Side-chain swaps in a nanobody modelled against an EthD domain protein

The target was an EthD domain-containing protein from Leotiomycetes fungi, and the sequence used may represent just one domain of it.

Target sequence: MTFILTLLYPKGSKDFDLDYYLNTHMPMVTRAWQNPSDGLRKWQVVKLDPSTGYVTKCILTWDNQESVGKAFGGEDGKKILDDIPNFSETQPERHAGEVVGES

Starting nanobody: EVQLVESGGGLVQPGGSLRLSCAASGFHFEWGIMSWVRQAPGKGLEWIGRIGIFGSTKYNPSLKSLVTISRDNSKNTLYLQMNSLRAEDTATYYCARLYGDSDYYDYWGQGTTVTVSS

The two are predicted to dock like this:
């Protein structure tokens, strides 16, 4: 069943580096888990109004929940997670669940 | 450098309870699938259970009513709560990190020993 991982980046004292995120970090994610496919179907990055307390949201659509654990628990997971300080002062909050409806 | 350090073992009477801890460092603990495994003296390894990156648990059916696995990601710590302990629960208890979603553990602690004896 389709599984959604949402990463919400809280506002920090330094700006989130969206250009690095889109042009360096997310291509690493694509190479690791999306092309060739290893469970990640797509990602979407949303710029948020900072008045919410968050500046960036990443929505990752996975084949299933097990694919998420496999991805982040593997060799590429360490590399991708270690890269976070290069674009965000803050660690993301994780929200995840199965898709139970869609149009 | 990945390190897993178990603690909380010791001598406990039958019927007692004990909480073991596993302190993790050197990796992104919140993104690791973690397991508890035990080895009784002279016996092979026995899987106790695991906890996923979002807190879901699976247990060895023979131990399910006796154990609870939890994690505190803010403290990088894995826990094993054991209740109604019996002499046969005497063992060395290990925490381990699962590689991906396989049944292969790429990092192990040194273990903490639990002795259940009157």
């Amino acid at each position: 069943m389709t599984f959604i991982l949402t990463l919400l980046y809280p506002k920090g004292s330094k700006d989130f580096d969206l250009d690095y995120y889109l042009n360096t970090h997310m291509p690493m994610v694509t190479r690791a888990w999306q092309n060739p496919s290893d469970g990640l179907r797509k990602w979407q990055v949303v710029k948020l109004d900072p008045s919410t307390g968050y500046v960036t949201k990443c929505i990752l659509t996975w084949d299933n929940q097990e694919s998420v654990g496999k991805a982040f628990g593997g060799e590429d997971g360490k590399k991708i997670l270690d890269d976070i300080p290069n674009f965000s002062e803050t660690q993301p909050e994780r929200h995840a669940g199965e898709v139970v409806g869609e149009s | 450098e990945v390190q897993l350090v178990e603690s909380g073992g010791g001598l406990v009477q039958p019927g007692g309870s004990l909480r073991l801890s596993c302190a993790a460092s050197g990796f992104h603990f919140e993104w690791g699938i973690m397991s508890w495994v035990r080895q009784a003296p002279g016996k092979g390894l026995e899987w106790i259970g695991r906890i996923g990156i979002f807190g879901s648990t699976k247990y060895n059916p023979s131990l399910k009513s006796l154990v609870t696995i939890s994690r505190d990601n803010s403290k990088n710590t894995l826990y094993l709560q054991m209740n109604s302990l019996r002499a046969e629960d005497t063992a060395t208890y290990y925490c381990a990190r699962l590689y991906g979603d396989s049944d292969y553990y790429d990092y192990w602690g040194q273990g903490t020993t639990v002795t259940v004896s009157s």

The target site combined strand residues (Phe3, Leu5, Leu7, Arg94 and Ala96) with a largely helical stretch from Gln65 to Asp82, interrupted by a loop at Gly74 and Glu75. Numbering is sequential along each chain and follows no antibody scheme. All structures and outcomes were computed predictions, and none was measured in an experiment.

At the start, the nanobody's CDR1 loop met the target through His28, Glu30, Trp31 and Ile33, CDR2 through Ile53 and Phe54, and CDR3 through Tyr99 and Asp101. Each step made one or two swaps in the running best, the strongest modelled design up to that point, and was compared with it.

1. Trp31→Ser in CDR1 made the modelled interaction far weaker. The tryptophan had rested against target Leu5, Leu7, Phe72, Leu81 and Arg94, a mostly hydrophobic pocket formed by strand and helix residues. With serine, the nanobody could not be placed reliably, probably because so small and polar a side chain left that pocket unfilled. The starting design remained the running best.

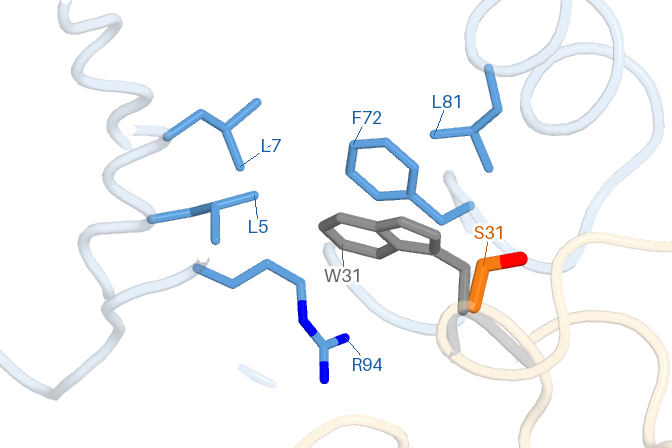
Trp31→Ser laid onto the earlier pose, with the old side chain gray, the new one orange, and target Leu5, Leu7, Phe72, Leu81 and Arg94 blue. Throughout, dashed lines are the polar contacts of just the one model drawn; a bond that most other predictions lack is treated as absent in the text.

2. Gly32→Tyr, also in CDR1, strengthened the modelled interaction. Glycine had made no consistent contact, whereas tyrosine lay against target Gly73, where the absence of a side chain may let a flat ring approach the helix backbone. Binder Tyr99 also gained a hydrogen bond to the backbone of target Glu75, while binder Ile33 lost contact with target Gly69. Tyr32 was carried forward.

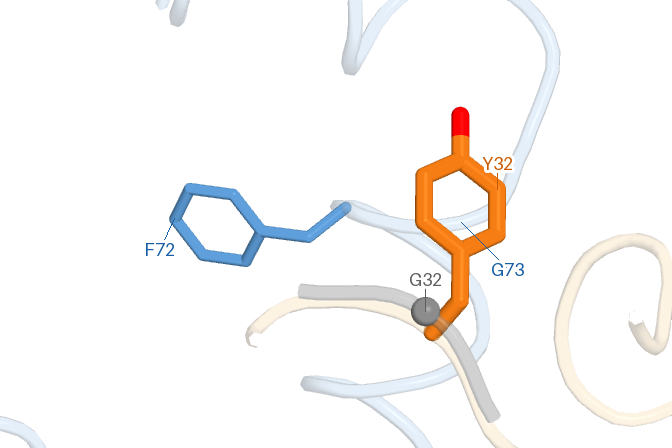
Gly32→Tyr beside target Phe72 and Gly73.

3. With Tyr99→Trp in CDR3, the modelled interaction became much weaker. Tyrosine had touched target Gly74 and hydrogen-bonded to the Glu75 backbone. Tryptophan contacted both residues without that bond, and binder Phe54 picked up target Gln65. The larger ring may have fitted this loop poorly, since the lost bond alone need not explain the decline. Tyr99 stayed.

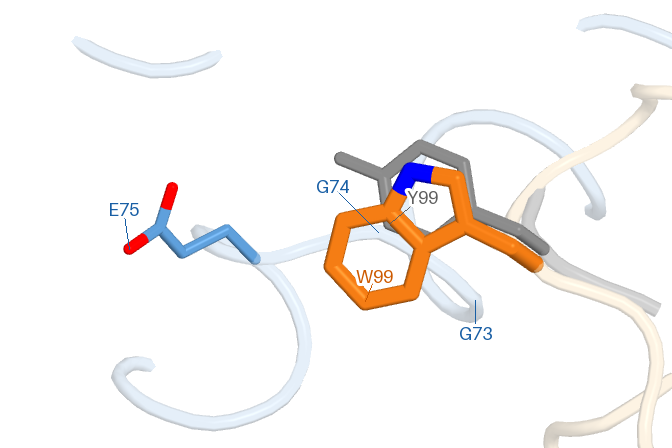
Tyr99→Trp with target Gly73, Gly74 and Glu75.

4. Tyr32→Pro greatly weakened the modelled interaction. The ring that had covered target Gly73 was gone, and no dependable binding arrangement emerged. Proline restricts the backbone and lacks an amide hydrogen, so it may have distorted CDR1 next to Trp31 in a way that neither glycine nor tyrosine did. The running best kept Tyr32.

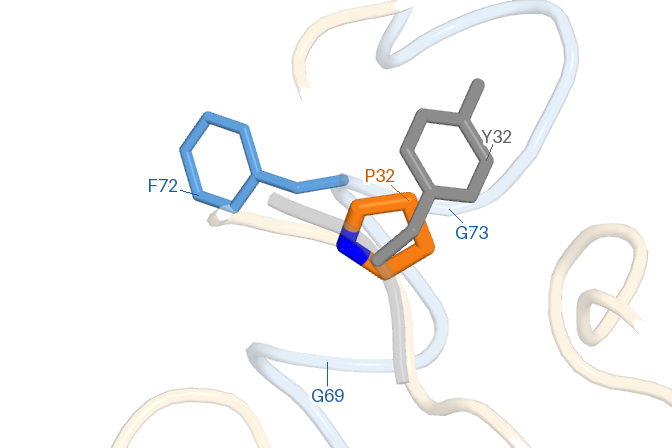
Tyr32→Pro near target Gly69, Phe72 and Gly73.

5. After Trp31→Leu, the modelled interaction was far weaker, and the nanobody's position became uncertain. Leucine is hydrophobic but presumably could not span the pocket from target Leu5 and Leu7 to Phe72, Leu81 and Arg94 as the broad indole ring had. Hydrophobicity alone therefore seemed insufficient, and Trp31 was retained.

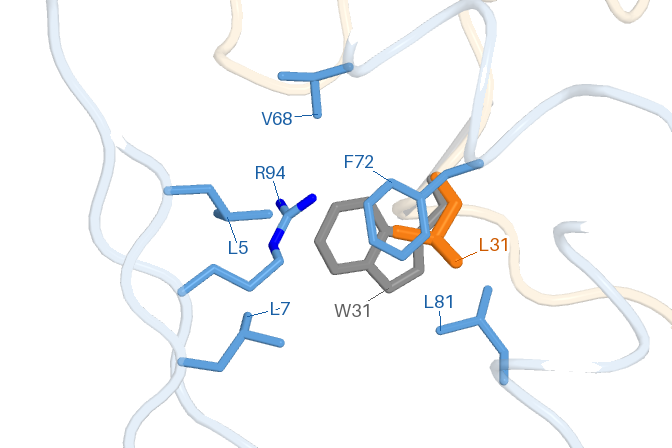
Trp31→Leu laid onto the earlier pose, among target Leu5, Leu7, Val68, Phe72, Leu81 and Arg94.

6. His28→Lys in CDR1 and Ile53→Leu in CDR2 together left the modelled interaction much weaker. Lysine preserved the contact with target Leu81 but lost histidine's hydrogen bond to Asp82. Leucine lay against target Gly69, giving up isoleucine's contact with Val68 and backbone hydrogen bond to Arg94. Elsewhere, binder Ile33 regained target Gly69, binder Arg50 formed a salt bridge with Glu66, and binder Ser56 hydrogen-bonded to Gln65. Binder Phe54, however, lost target Val68, and binder Tyr99 lost its bond to Glu75. These changes suggested a shifted interface, for which neither swap could be blamed alone. Both were discarded.

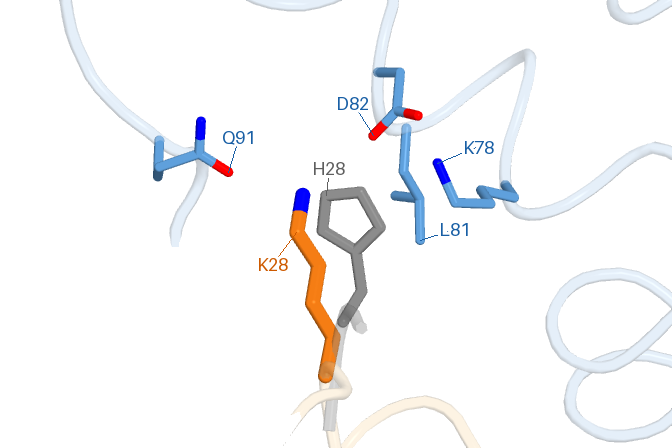
His28→Lys with target Lys78, Leu81, Asp82 and Gln91.

7. Tyr99→Glu left the modelled interaction essentially unchanged. Glutamate only grazed target Gly73, Gly74 and Glu75, lacking tyrosine's packing and hydrogen bond, and binder Asp101 lost contact with target Lys70. Those contacts thus appeared dispensable here, making bulk the likelier problem with tryptophan in step 3. The running best still carried Tyr99.

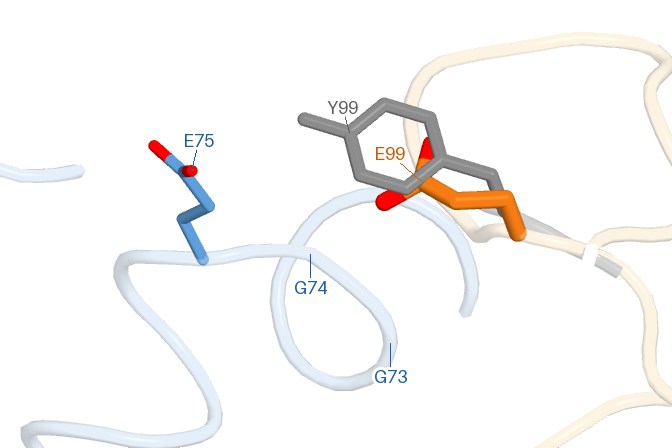
Tyr99→Glu alongside target Gly73, Gly74 and Glu75.

8. His28→Tyr gave a stronger modelled interaction. Like histidine, tyrosine touched target Leu81 and hydrogen-bonded to Asp82, but it also packed against Asp82. A longer aromatic side chain ending in a hydroxyl plausibly suited this pairing of a hydrophobic and an acidic helix residue. Tyr28 joined Tyr32 in the running best.

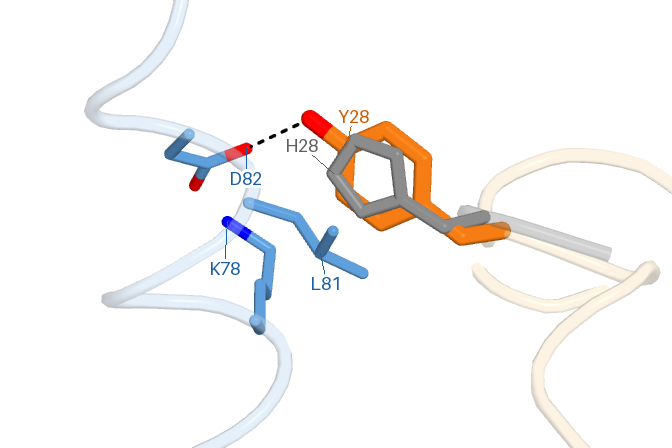
His28→Tyr beside target Lys78, Leu81 and Asp82.

9. Ser56→Gly in CDR2 made no appreciable difference to the modelled interaction. Serine had merely brushed target Gln65, and glycine made no lasting contact, so there was apparently little to lose by removing the side chain. The swap was not adopted.

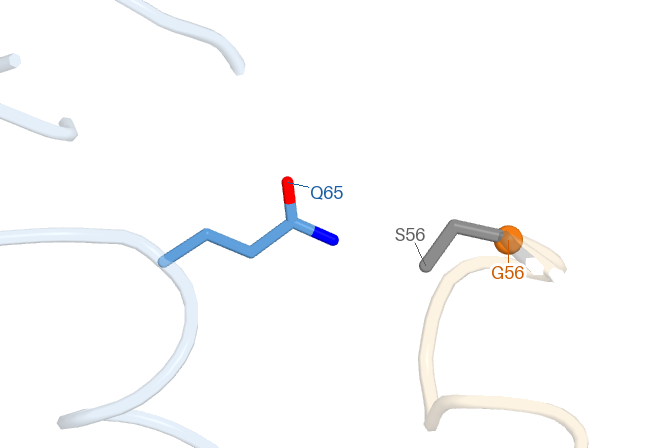
Ser56→Gly near target Gln65.

10. When Trp31→Met was combined with Ser56→Trp, the modelled interaction weakened sharply. No trustworthy placement was obtained from which to read new contacts. Losing the indole from the pocket around target Leu5 and Phe72 would fit steps 1 and 5, but added bulk near target Gln65 could also have contributed. Neither swap was kept.

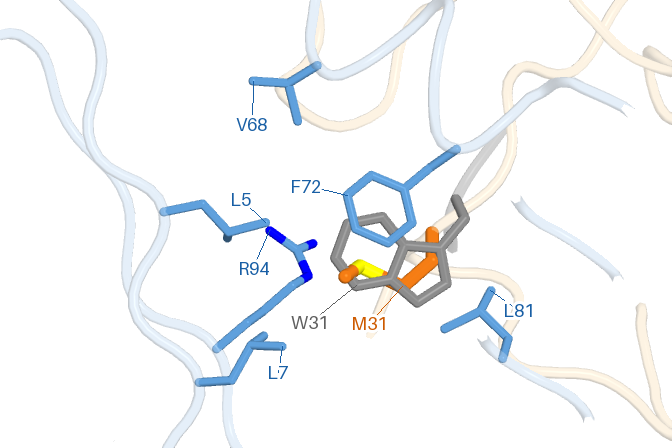
Trp31→Met among target Leu5, Leu7, Val68, Phe72, Leu81 and Arg94.

11. Ser56→Asp, paired with Leu98→Asn in CDR3, made the modelled interaction stronger. Aspartate turned serine's marginal contact with target Gln65 into a hydrogen bond, consistent with a carboxylate accepting a bond from a glutamine amide. Leucine had only skimmed target Gly73, and asparagine had no stable partner on the target. The new bond was a plausible source of the gain, although neither swap was tested alone. Both entered the running best.

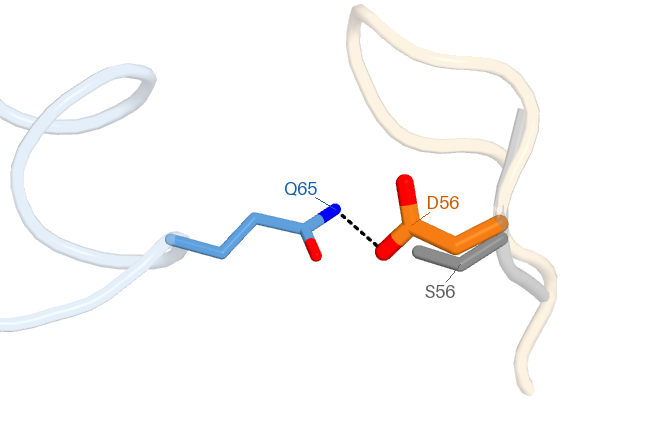
Ser56→Asp with target Gln65.

12. Tyr28→Lys produced a far weaker modelled interaction. Lysine still reached target Leu81 but, despite its complementary charge, replaced neither the packing nor the hydrogen bond at Asp82. Target Arg94 also lost its contact with binder Phe54 and a salt bridge that binder Glu30 had by then formed. A flexible chain probably held this part of CDR1 less well than a ring, and Tyr28 remained.

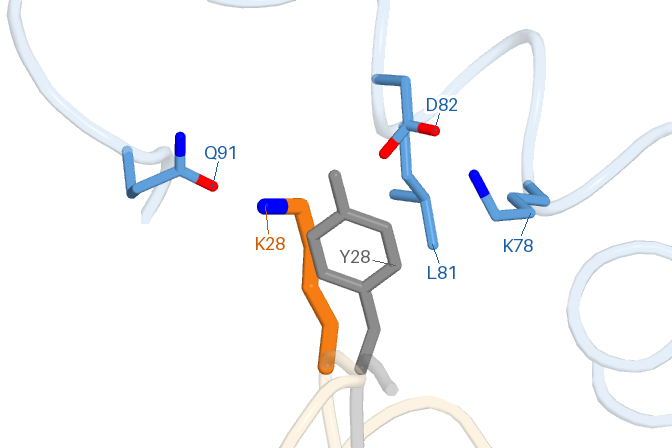
Tyr28→Lys near target Lys78, Leu81, Asp82 and Gln91.

13. With Asp101→Tyr in CDR3, the modelled interaction grew much weaker. Aspartate had rested against target Lys70. Tyrosine spread across Glu66, Gly69 and Lys70, while binder Phe54 lost the contact it had with target Gln65 in the running best. Broader contact did not compensate, perhaps because a negative charge beside the lysine was removed or because the ring crowded the helix. Asp101 was retained.

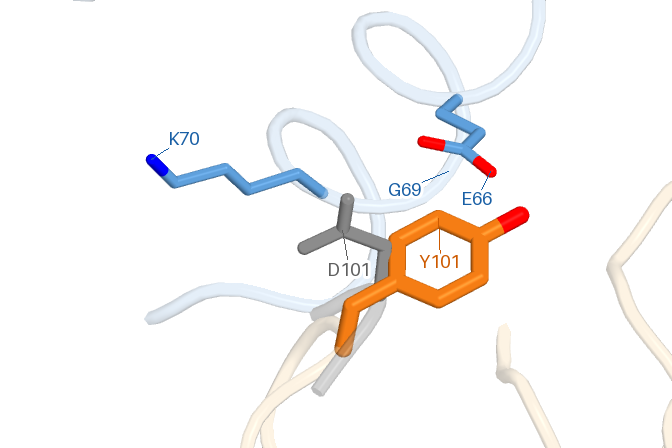
Asp101→Tyr beside target Glu66, Gly69 and Lys70.

14. Ile53→Leu together with Asp101→Ile weakened the modelled interaction greatly. Ile53 had engaged target Val68 and Arg94, and Asp101 had met Lys70, but the variant had no well-defined position on the target. Altered branching at 53, lost charge at 101, or both could have been responsible. The running best was unchanged.

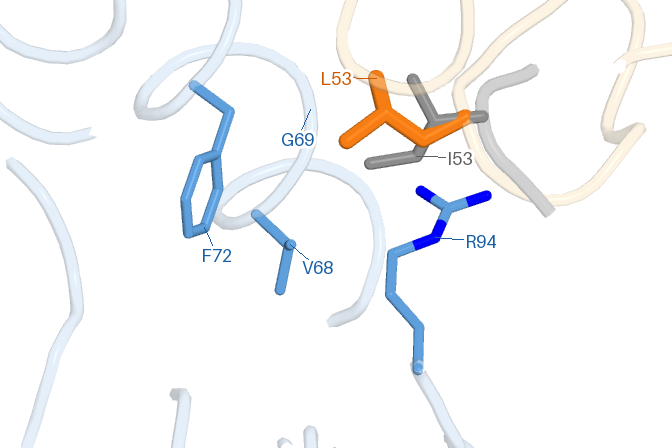
Ile53→Leu with target Val68, Gly69, Phe72 and Arg94.

15. Following Tyr28→Leu, the modelled interaction was much weaker. Leucine maintained contact with target Leu81 but lost both the packing and the hydrogen bond at Asp82. As with lysine, reaching Leu81 was not enough, which pointed to engagement of Asp82 as the important feature. Tyr28 stayed in place.

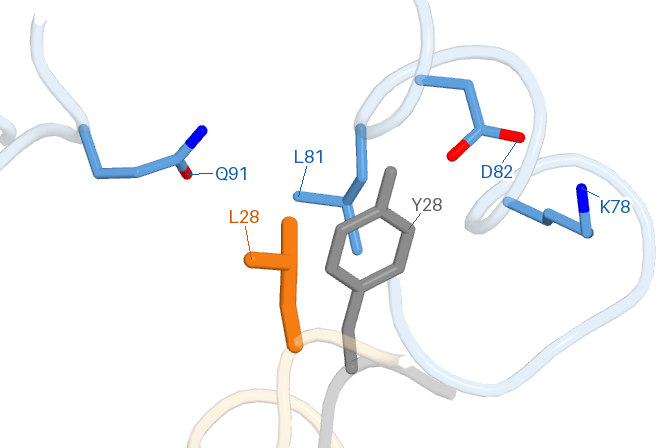
Tyr28→Leu alongside target Lys78, Leu81, Asp82 and Gln91.

16. Glu30→Lys in CDR1 left the modelled interaction far weaker. Glutamate had held target Arg94 through packing, a backbone hydrogen bond and a salt bridge, whereas the lysine variant could not be positioned with confidence. Reversing the charge probably replaced attraction with repulsion at an arginine also contacted by binder Trp31, Ile53 and Phe54. Glu30 was kept.

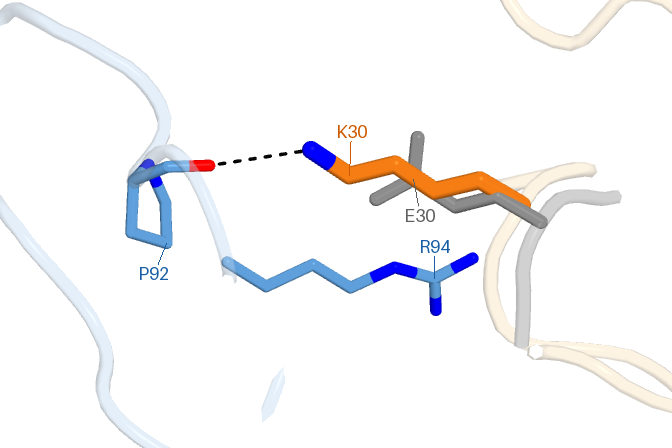
Glu30→Lys near target Pro92 and Arg94.

The best design overall came from step 11 and carried His28→Tyr, Gly32→Tyr, Ser56→Asp and Leu98→Asn. Its modelled interaction was far stronger than that of the starting nanobody. The interface was predicted with confidence and also included a hydrogen bond between the backbones of binder Gly100 and target Gly73.

Final nanobody: EVQLVESGGGLVQPGGSLRLSCAASGFYFEWYIMSWVRQAPGKGLEWIGRIGIFGDTKYNPSLKSLVTISRDNSKNTLYLQMNSLRAEDTATYYCARNYGDSDYYDYWGQGTTVTVSS

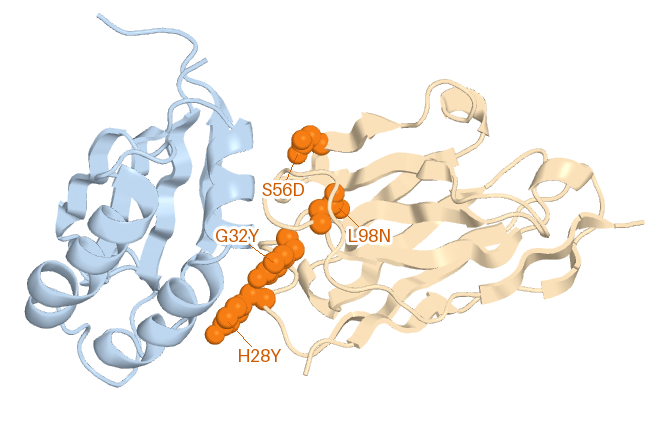
The whole final complex, with the target pale blue, the nanobody pale orange and side chains differing from the start as orange spheres.

Against this target, the predictions favored a binder with an aromatic core: Trp31 in the pocket lined by target Leu5, Leu7, Phe72 and Leu81, and Phe54, which was never varied, against Phe3, Leu5, Val68 and Ala96. Around that core, they favored an acidic residue at binder position 30 for target Arg94, a hydrogen-bonding aromatic at 28 for Leu81 and Asp82, and tyrosine at 32 over Gly73. Aspartate was preferred to tyrosine at 101, beside target Lys70. Support for binder Ile53 against target Val68, and for binder Asp56 facing Gln65 with Asn98 also present, came only from paired swaps. Binder position 56 tolerated glycine in place of serine, and 99 tolerated glutamate.

The predictions disfavored binder swaps that shrank Trp31, put a positive charge at 30, introduced proline at 32, enlarged the residues at 99 or 101, or left position 28 unable to engage target Asp82.